Scientist: What surface does this nanobody cover on its target, a toxin from Micrococcales?

The target sequence is: MSALLFTPAARVNLSEIWDYTEEHWDAGHAETYVLELHAAAERVAQNSSRGRPADEVRAGYRRYGIGRHLLFYLVRDDAVVIVRILHQRMDPTRHL

The starting binder is: QVQLVESGGALVQPGGSLRLSCAASGFIKNLGSMRWYRQAPGKEREWVATIVKGGRDAAYEDSVKGRFTISRDDARNTVYLQMNSLKPEDTAVYYCAKSDYYGGDDDDDYSWGQGTQVTVSS

Colleague: It covers a helical face near the toxin's N terminus and neighbouring strand and loop residues. Every structure and binding effect here is computed, not measured. Numbering runs sequentially along each chain, without an antibody scheme.

Scientist: What does Y102G/G103P/D108H do in CDR3?

Colleague: That design is predicted to bind more tightly and becomes the incumbent, the best so far and the base for further substitutions. The backbone hydrogen bond from binder position 102 moves from target His69 to His87. Pro103 rests against target Thr21 and Tyr33, where glycine only grazed the surface. His108 hydrogen-bonds to target Arg89, whereas aspartate had no lasting partner. Any of these could contribute.

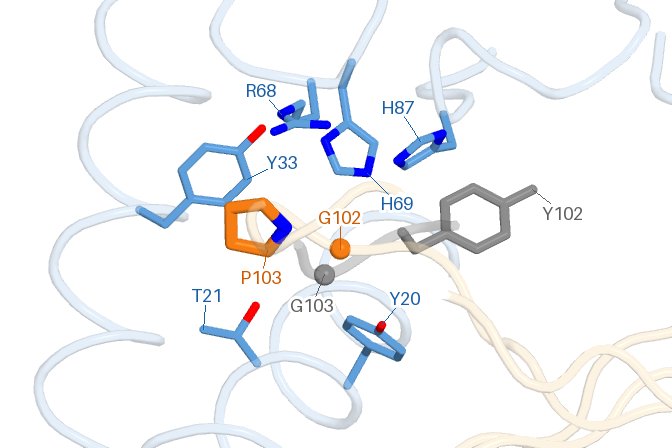
Y102G/G103P near target Thr21, Tyr33, His69 and His87, with the old binder overlaid on the new pose, old side chains gray, new ones orange and target residues blue. In every panel, a dashed line is a polar contact in that particular model; only those that persist from model to model count as bonds in the text.

Scientist: And D100G/G102R/P103D, in the same loop?

Colleague: It is predicted to bind more weakly. No reliable pose emerges, so its contacts are unknown. In the incumbent, Asp100 only brushes target Tyr20, while Gly102 and Pro103 make the contacts just described. Disturbing that pair is a plausible cause.

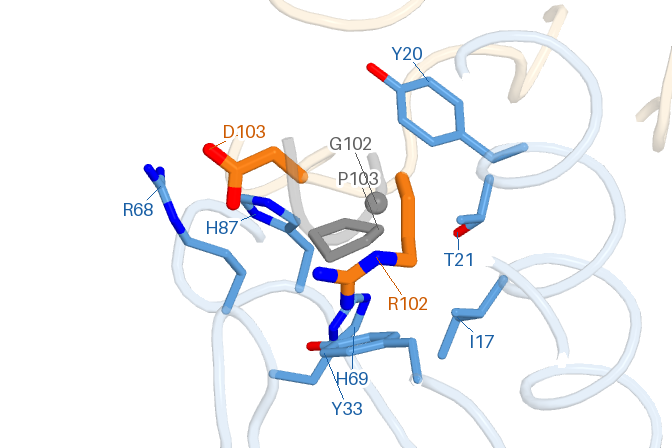
G102R/P103D overlaid on the incumbent's pose, near target Thr21, Tyr33 and His87.

Scientist: How does S33N/D100L/D105W fare?

Colleague: Predicted binding is far weaker, with no dependable pose. Binder Ser33, in CDR1, lay against target Glu16 and hydrogen-bonded to Asp19, while the two CDR3 aspartates made little or no contact. That casts suspicion on S33N, though this design cannot separate the three.

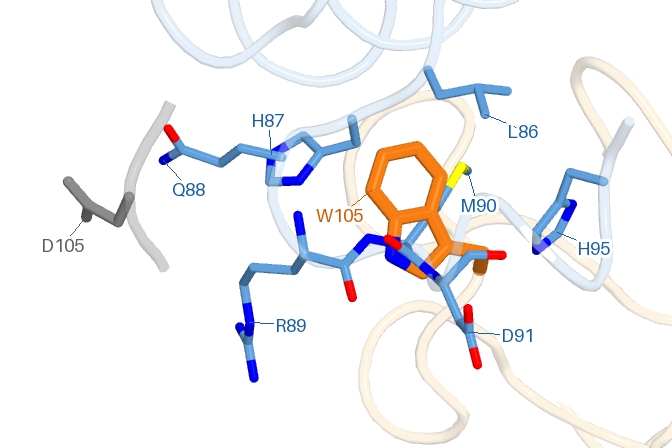
D105W overlaid on the incumbent's pose, near target His87, Gln88 and Arg89.

Scientist: What about A59K/D106Y/H108Y?

Colleague: This design is predicted to bind much more weakly and cannot be placed with confidence. Binder Ala59, in CDR2, sat against target Ala9 and Val12, a nonpolar patch that may suit lysine poorly. Binder Asp106 formed a salt bridge with target Arg68, which tyrosine cannot replace, and both it and His108 hydrogen-bonded to target Arg89. Which change matters most is unresolved.

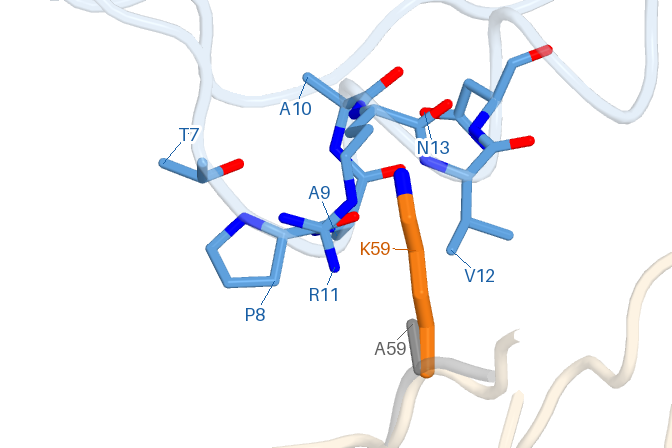
A59K overlaid on the incumbent's pose, near target Pro8, Ala9 and Val12.

Scientist: What happens with S99F, early in CDR3?

Colleague: It is predicted to bind more tightly and is carried forward. Serine hydrogen-bonded to target Glu16, whereas phenylalanine lies against target His95. Elsewhere, binder Asp100 settles against target Tyr20, and binder Asp105 gains a salt bridge with target Arg68. Aromatic packing and a better seated loop apparently outweigh the lost hydrogen bond.

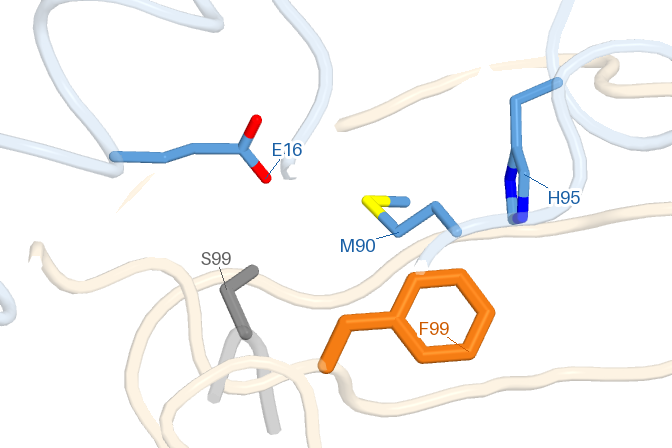
S99F with target Glu16, Met90 and His95.

Scientist: And D100Y/Y101V/Y110D?

Colleague: Tighter binding is predicted, making this the incumbent. Tyr100 keeps aspartate's contact with target Tyr20 and also reaches His87. Binder Tyr101 touched target Ile17 and Met90 and hydrogen-bonded to the Ile85 backbone. Valine instead fits against target Glu16, Ile17 and Tyr20, its backbone bonding to His69. Binder position 110 goes from marginal contact to nothing steady.

Binder Asp107 also leaves target Tyr20 for a salt bridge with Arg89, and framework Tyr37 meets target Arg94, though binder Ala59 and His108 lose some packing. The gain belongs to the substitutions as a group.

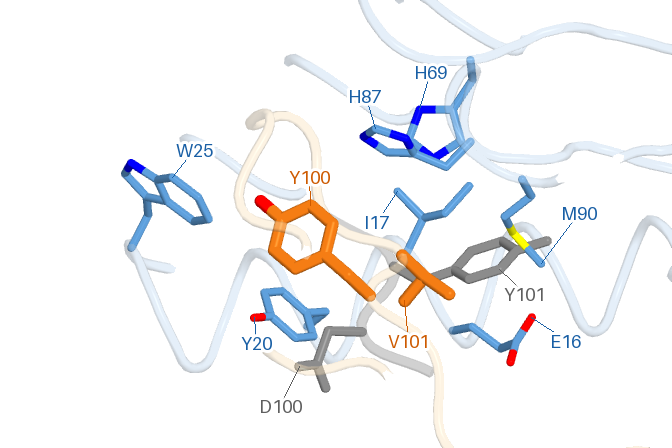
D100Y/Y101V with target Glu16, Ile17, Tyr20, His69 and His87.

Scientist: What does S33N do alone?

Colleague: The design is predicted to bind far more weakly and has no trustworthy pose. The incumbent's Ser33 touches and hydrogen-bonds to target Glu16. Asparagine can also donate hydrogen bonds, so its greater size or different geometry may be the trouble.

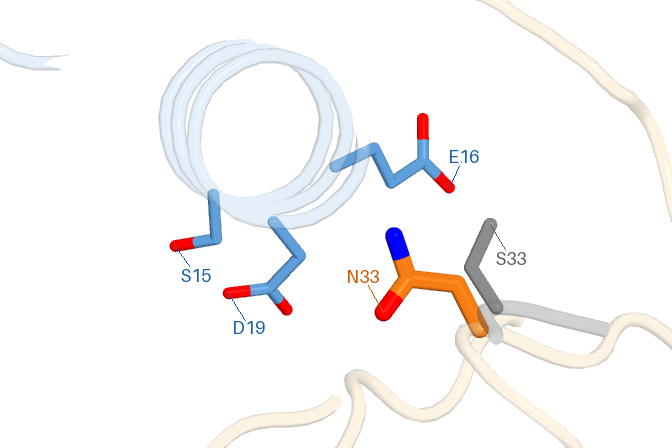
S33N with target Ser15, Glu16 and Asp19.

Scientist: And P103D by itself?

Colleague: Much weaker binding is predicted, again with the pose uncertain. The incumbent's Pro103 nestles among target Thr21, Trp25 and Tyr33. Aspartate would bring charge into that largely aromatic site and remove proline's restraint on the backbone, either of which could be costly.

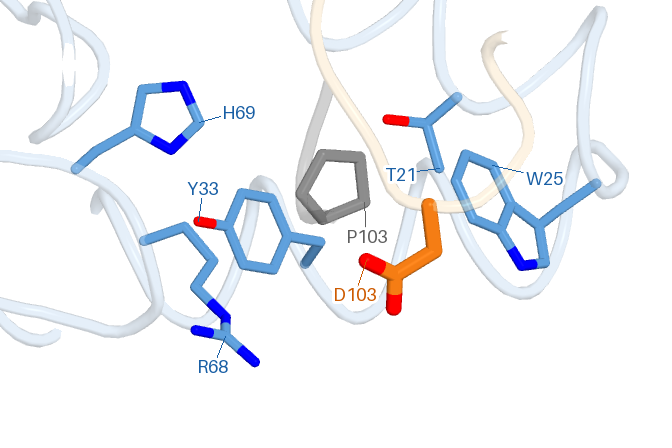
P103D overlaid on the incumbent's pose, near target Thr21, Trp25 and Tyr33.

Scientist: How about S33D?

Colleague: It is predicted to bind far more weakly, with no convincing placement. Serine's hydrogen-bonding hydroxyl gives way to a carboxylate near target Glu16 and Asp19, so repulsion is plausible. Since neutral asparagine also fares badly, limited room may be the shared problem.

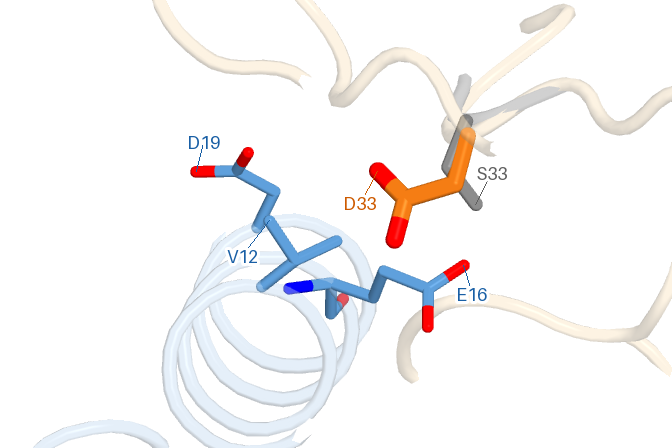
S33D overlaid on the incumbent's pose, near target Val12, Glu16 and Asp19.

Scientist: What comes of G32S/V52T/D109Y, one substitution in each CDR?

Colleague: That combination is predicted to bind more weakly. Binder position 32 has no stable contact either way, and Thr52 lies against target Val12 as valine did. Tyr109 loses aspartate's hydrogen bond to target Tyr20. Binder Gly104 also loses its backbone bond to target His87, and binder Tyr37 and Asp107 lose packing, although His108 gains some. The missing hydrogen bonds may explain the decline, but no substitution is isolated.

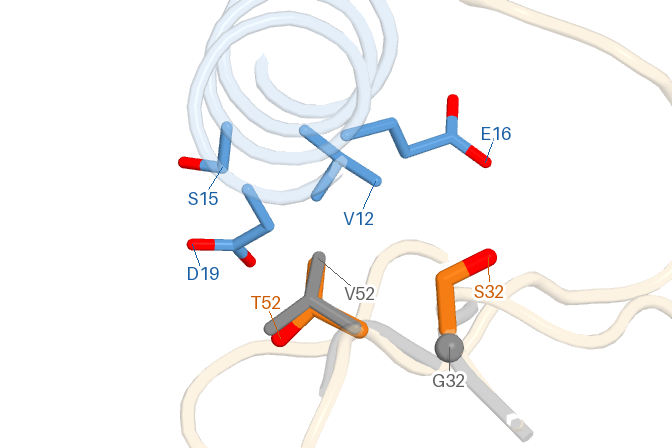
G32S/V52T with target Val12, Ser15, Glu16 and Asp19.

Scientist: And V52T/A58I/D109Y?

Colleague: Here predicted binding is far weaker than the incumbent's. Tyr109 again lacks the bond to target Tyr20, and binder position 58 only skims target Val12 as either residue. Now Thr52 hardly reaches the target, binder Lys53 comes off target Asp19, and binder Asp57 comes off target Val12. CDR2 seems to loosen, perhaps because isoleucine is poorly accommodated alongside the other changes.

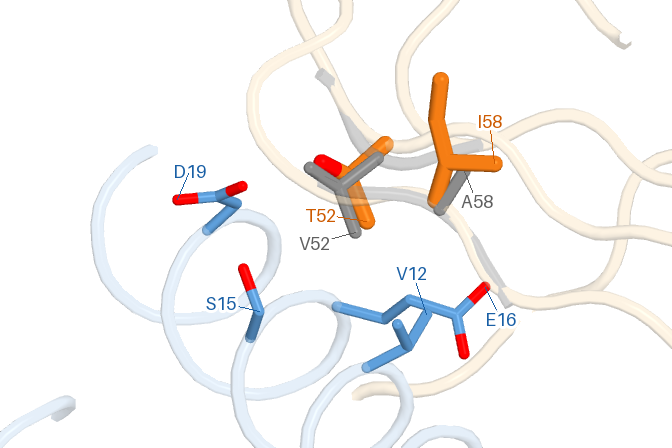
V52T/A58I with target Val12, Ser15, Glu16 and Asp19.

Scientist: What about G102R alone?

Colleague: It is predicted to bind much more weakly, and its pose is unresolved. Gly102 bonds to target His87 through its backbone. Arginine has the same backbone groups, so the turn probably depends on glycine's small size or conformational freedom.

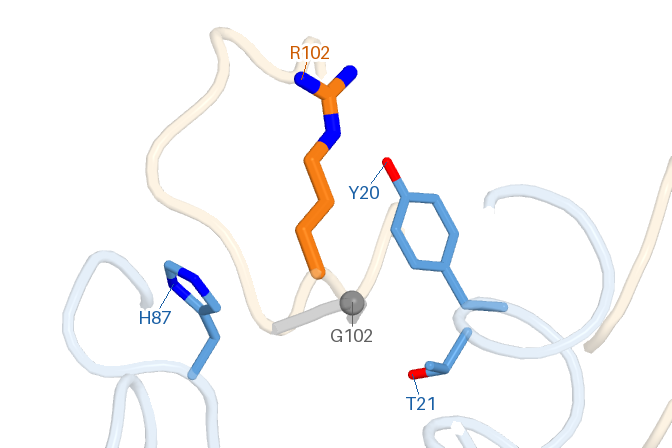
G102R with target Tyr20, Thr21 and His87.

Scientist: How does D57T, in CDR2, compare?

Colleague: Far weaker binding is predicted. Aspartate formed a salt bridge with target Arg11 and leaned on Val12, while neutral threonine only grazes Val12. Binder Val52 and Asp107 lose packing too, and framework Arg45 ends up near the like charge of target Arg94. The salt bridge may help orient the whole binder.

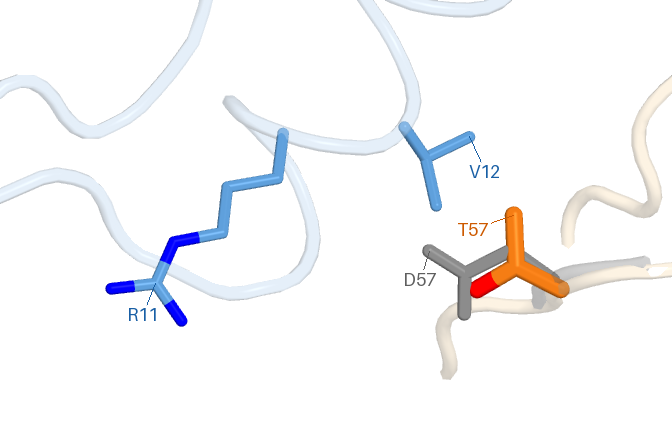
D57T with target Arg11 and Val12.

Scientist: What if V101Y restores the original tyrosine?

Colleague: The design is predicted to bind more weakly. Tyrosine hydrogen-bonds to target Asn13 and Glu16 and touches Ile17, His69, His87 and Met90. However, valine's backbone bond to target His69 and its contact with Tyr20 disappear. Binder Tyr100 also loses target His87, and framework Tyr37 loses target Arg94. The large ring may make its contacts at its neighbours' expense, which supports valine in this loop.

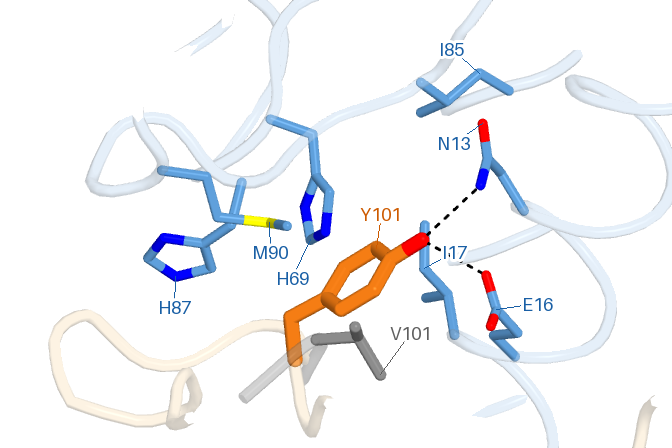
V101Y with target Asn13, Glu16, Ile17, His69, His87 and Met90.

Scientist: And P103S?

Colleague: Binding is predicted to be much weaker. Serine keeps proline's contact with target Tyr33 but loses Thr21 and Trp25, and packing against target Arg89 and Arg94 also diminishes. Since both serine and aspartate fare badly, the site probably favors proline's rigid, nonpolar ring.

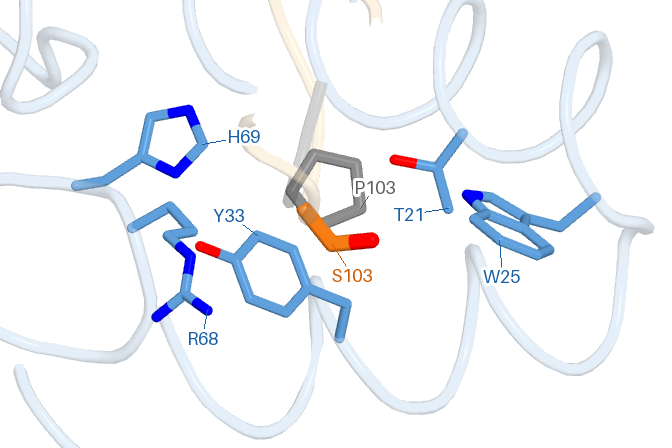
P103S with target Thr21, Trp25 and Tyr33.

Scientist: What does F99Y do?

Colleague: It is predicted to bind far more weakly. Phenylalanine lay against target Met90 and His95, whereas tyrosine keeps Met90 but trades His95 for Glu16. Binder Ser33 loses its hydrogen bond to that glutamate, and framework Tyr37 and Trp47 lose target Arg94 and Arg84, respectively. New contacts, including a salt bridge from binder Lys98 to target Glu23, do not compensate. Accommodating the hydroxyl seems to shift the interface.

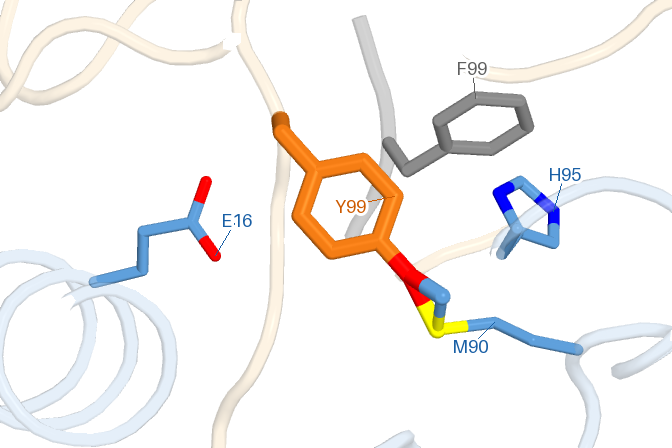
F99Y with target Glu16, Met90 and His95.

Scientist: Which design is best overall?

Colleague: The incumbent carrying S99F/D100Y/Y101V/Y102G/G103P/D108H/Y110D. It is predicted to bind far more tightly than the start, with moderate confidence in its modelled interface.

Its sequence is: QVQLVESGGALVQPGGSLRLSCAASGFIKNLGSMRWYRQAPGKEREWVATIVKGGRDAAYEDSVKGRFTISRDDARNTVYLQMNSLKPEDTAVYYCAKFYVGPGDDDHDDSWGQGTQVTVSS

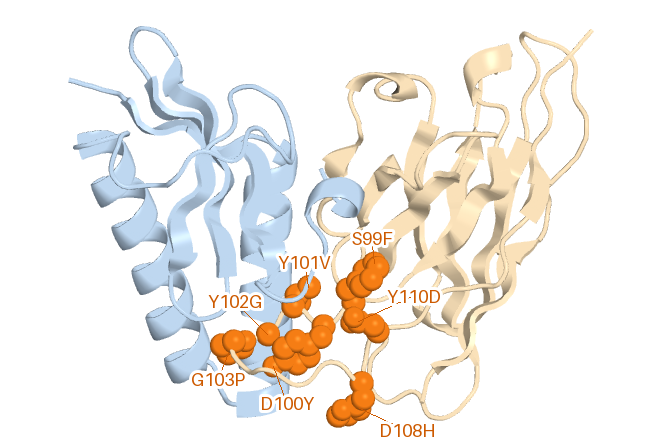
The whole final complex, with the target pale blue, the binder pale orange and side chains that differ from the start as orange spheres.

Scientist: So what does this target want from a binder?

Colleague: The predictions favor a closely fitted CDR3: Phe99 against target Met90 and His95, compact Val101 against the helix around target Ile17, Gly102 bonding to target His87, and Pro103 among target Thr21, Trp25 and Tyr33. Aromatic Tyr100 and the binder's acidic Asp105 and Asp107, which pair with target Arg68 and Arg89, also take part, though their individual worth is untested.

Outside CDR3, they favor small Ser33 beside target Glu16, acidic Asp57 opposite target Arg11, nonpolar CDR2 packing around target Val12, and framework aromatics against target Arg94 and His95. They argue against larger side chains at binder positions 33, 101 and 102, a hydroxyl on the ring at 99, polar replacements at 103, and removing the charge at 57.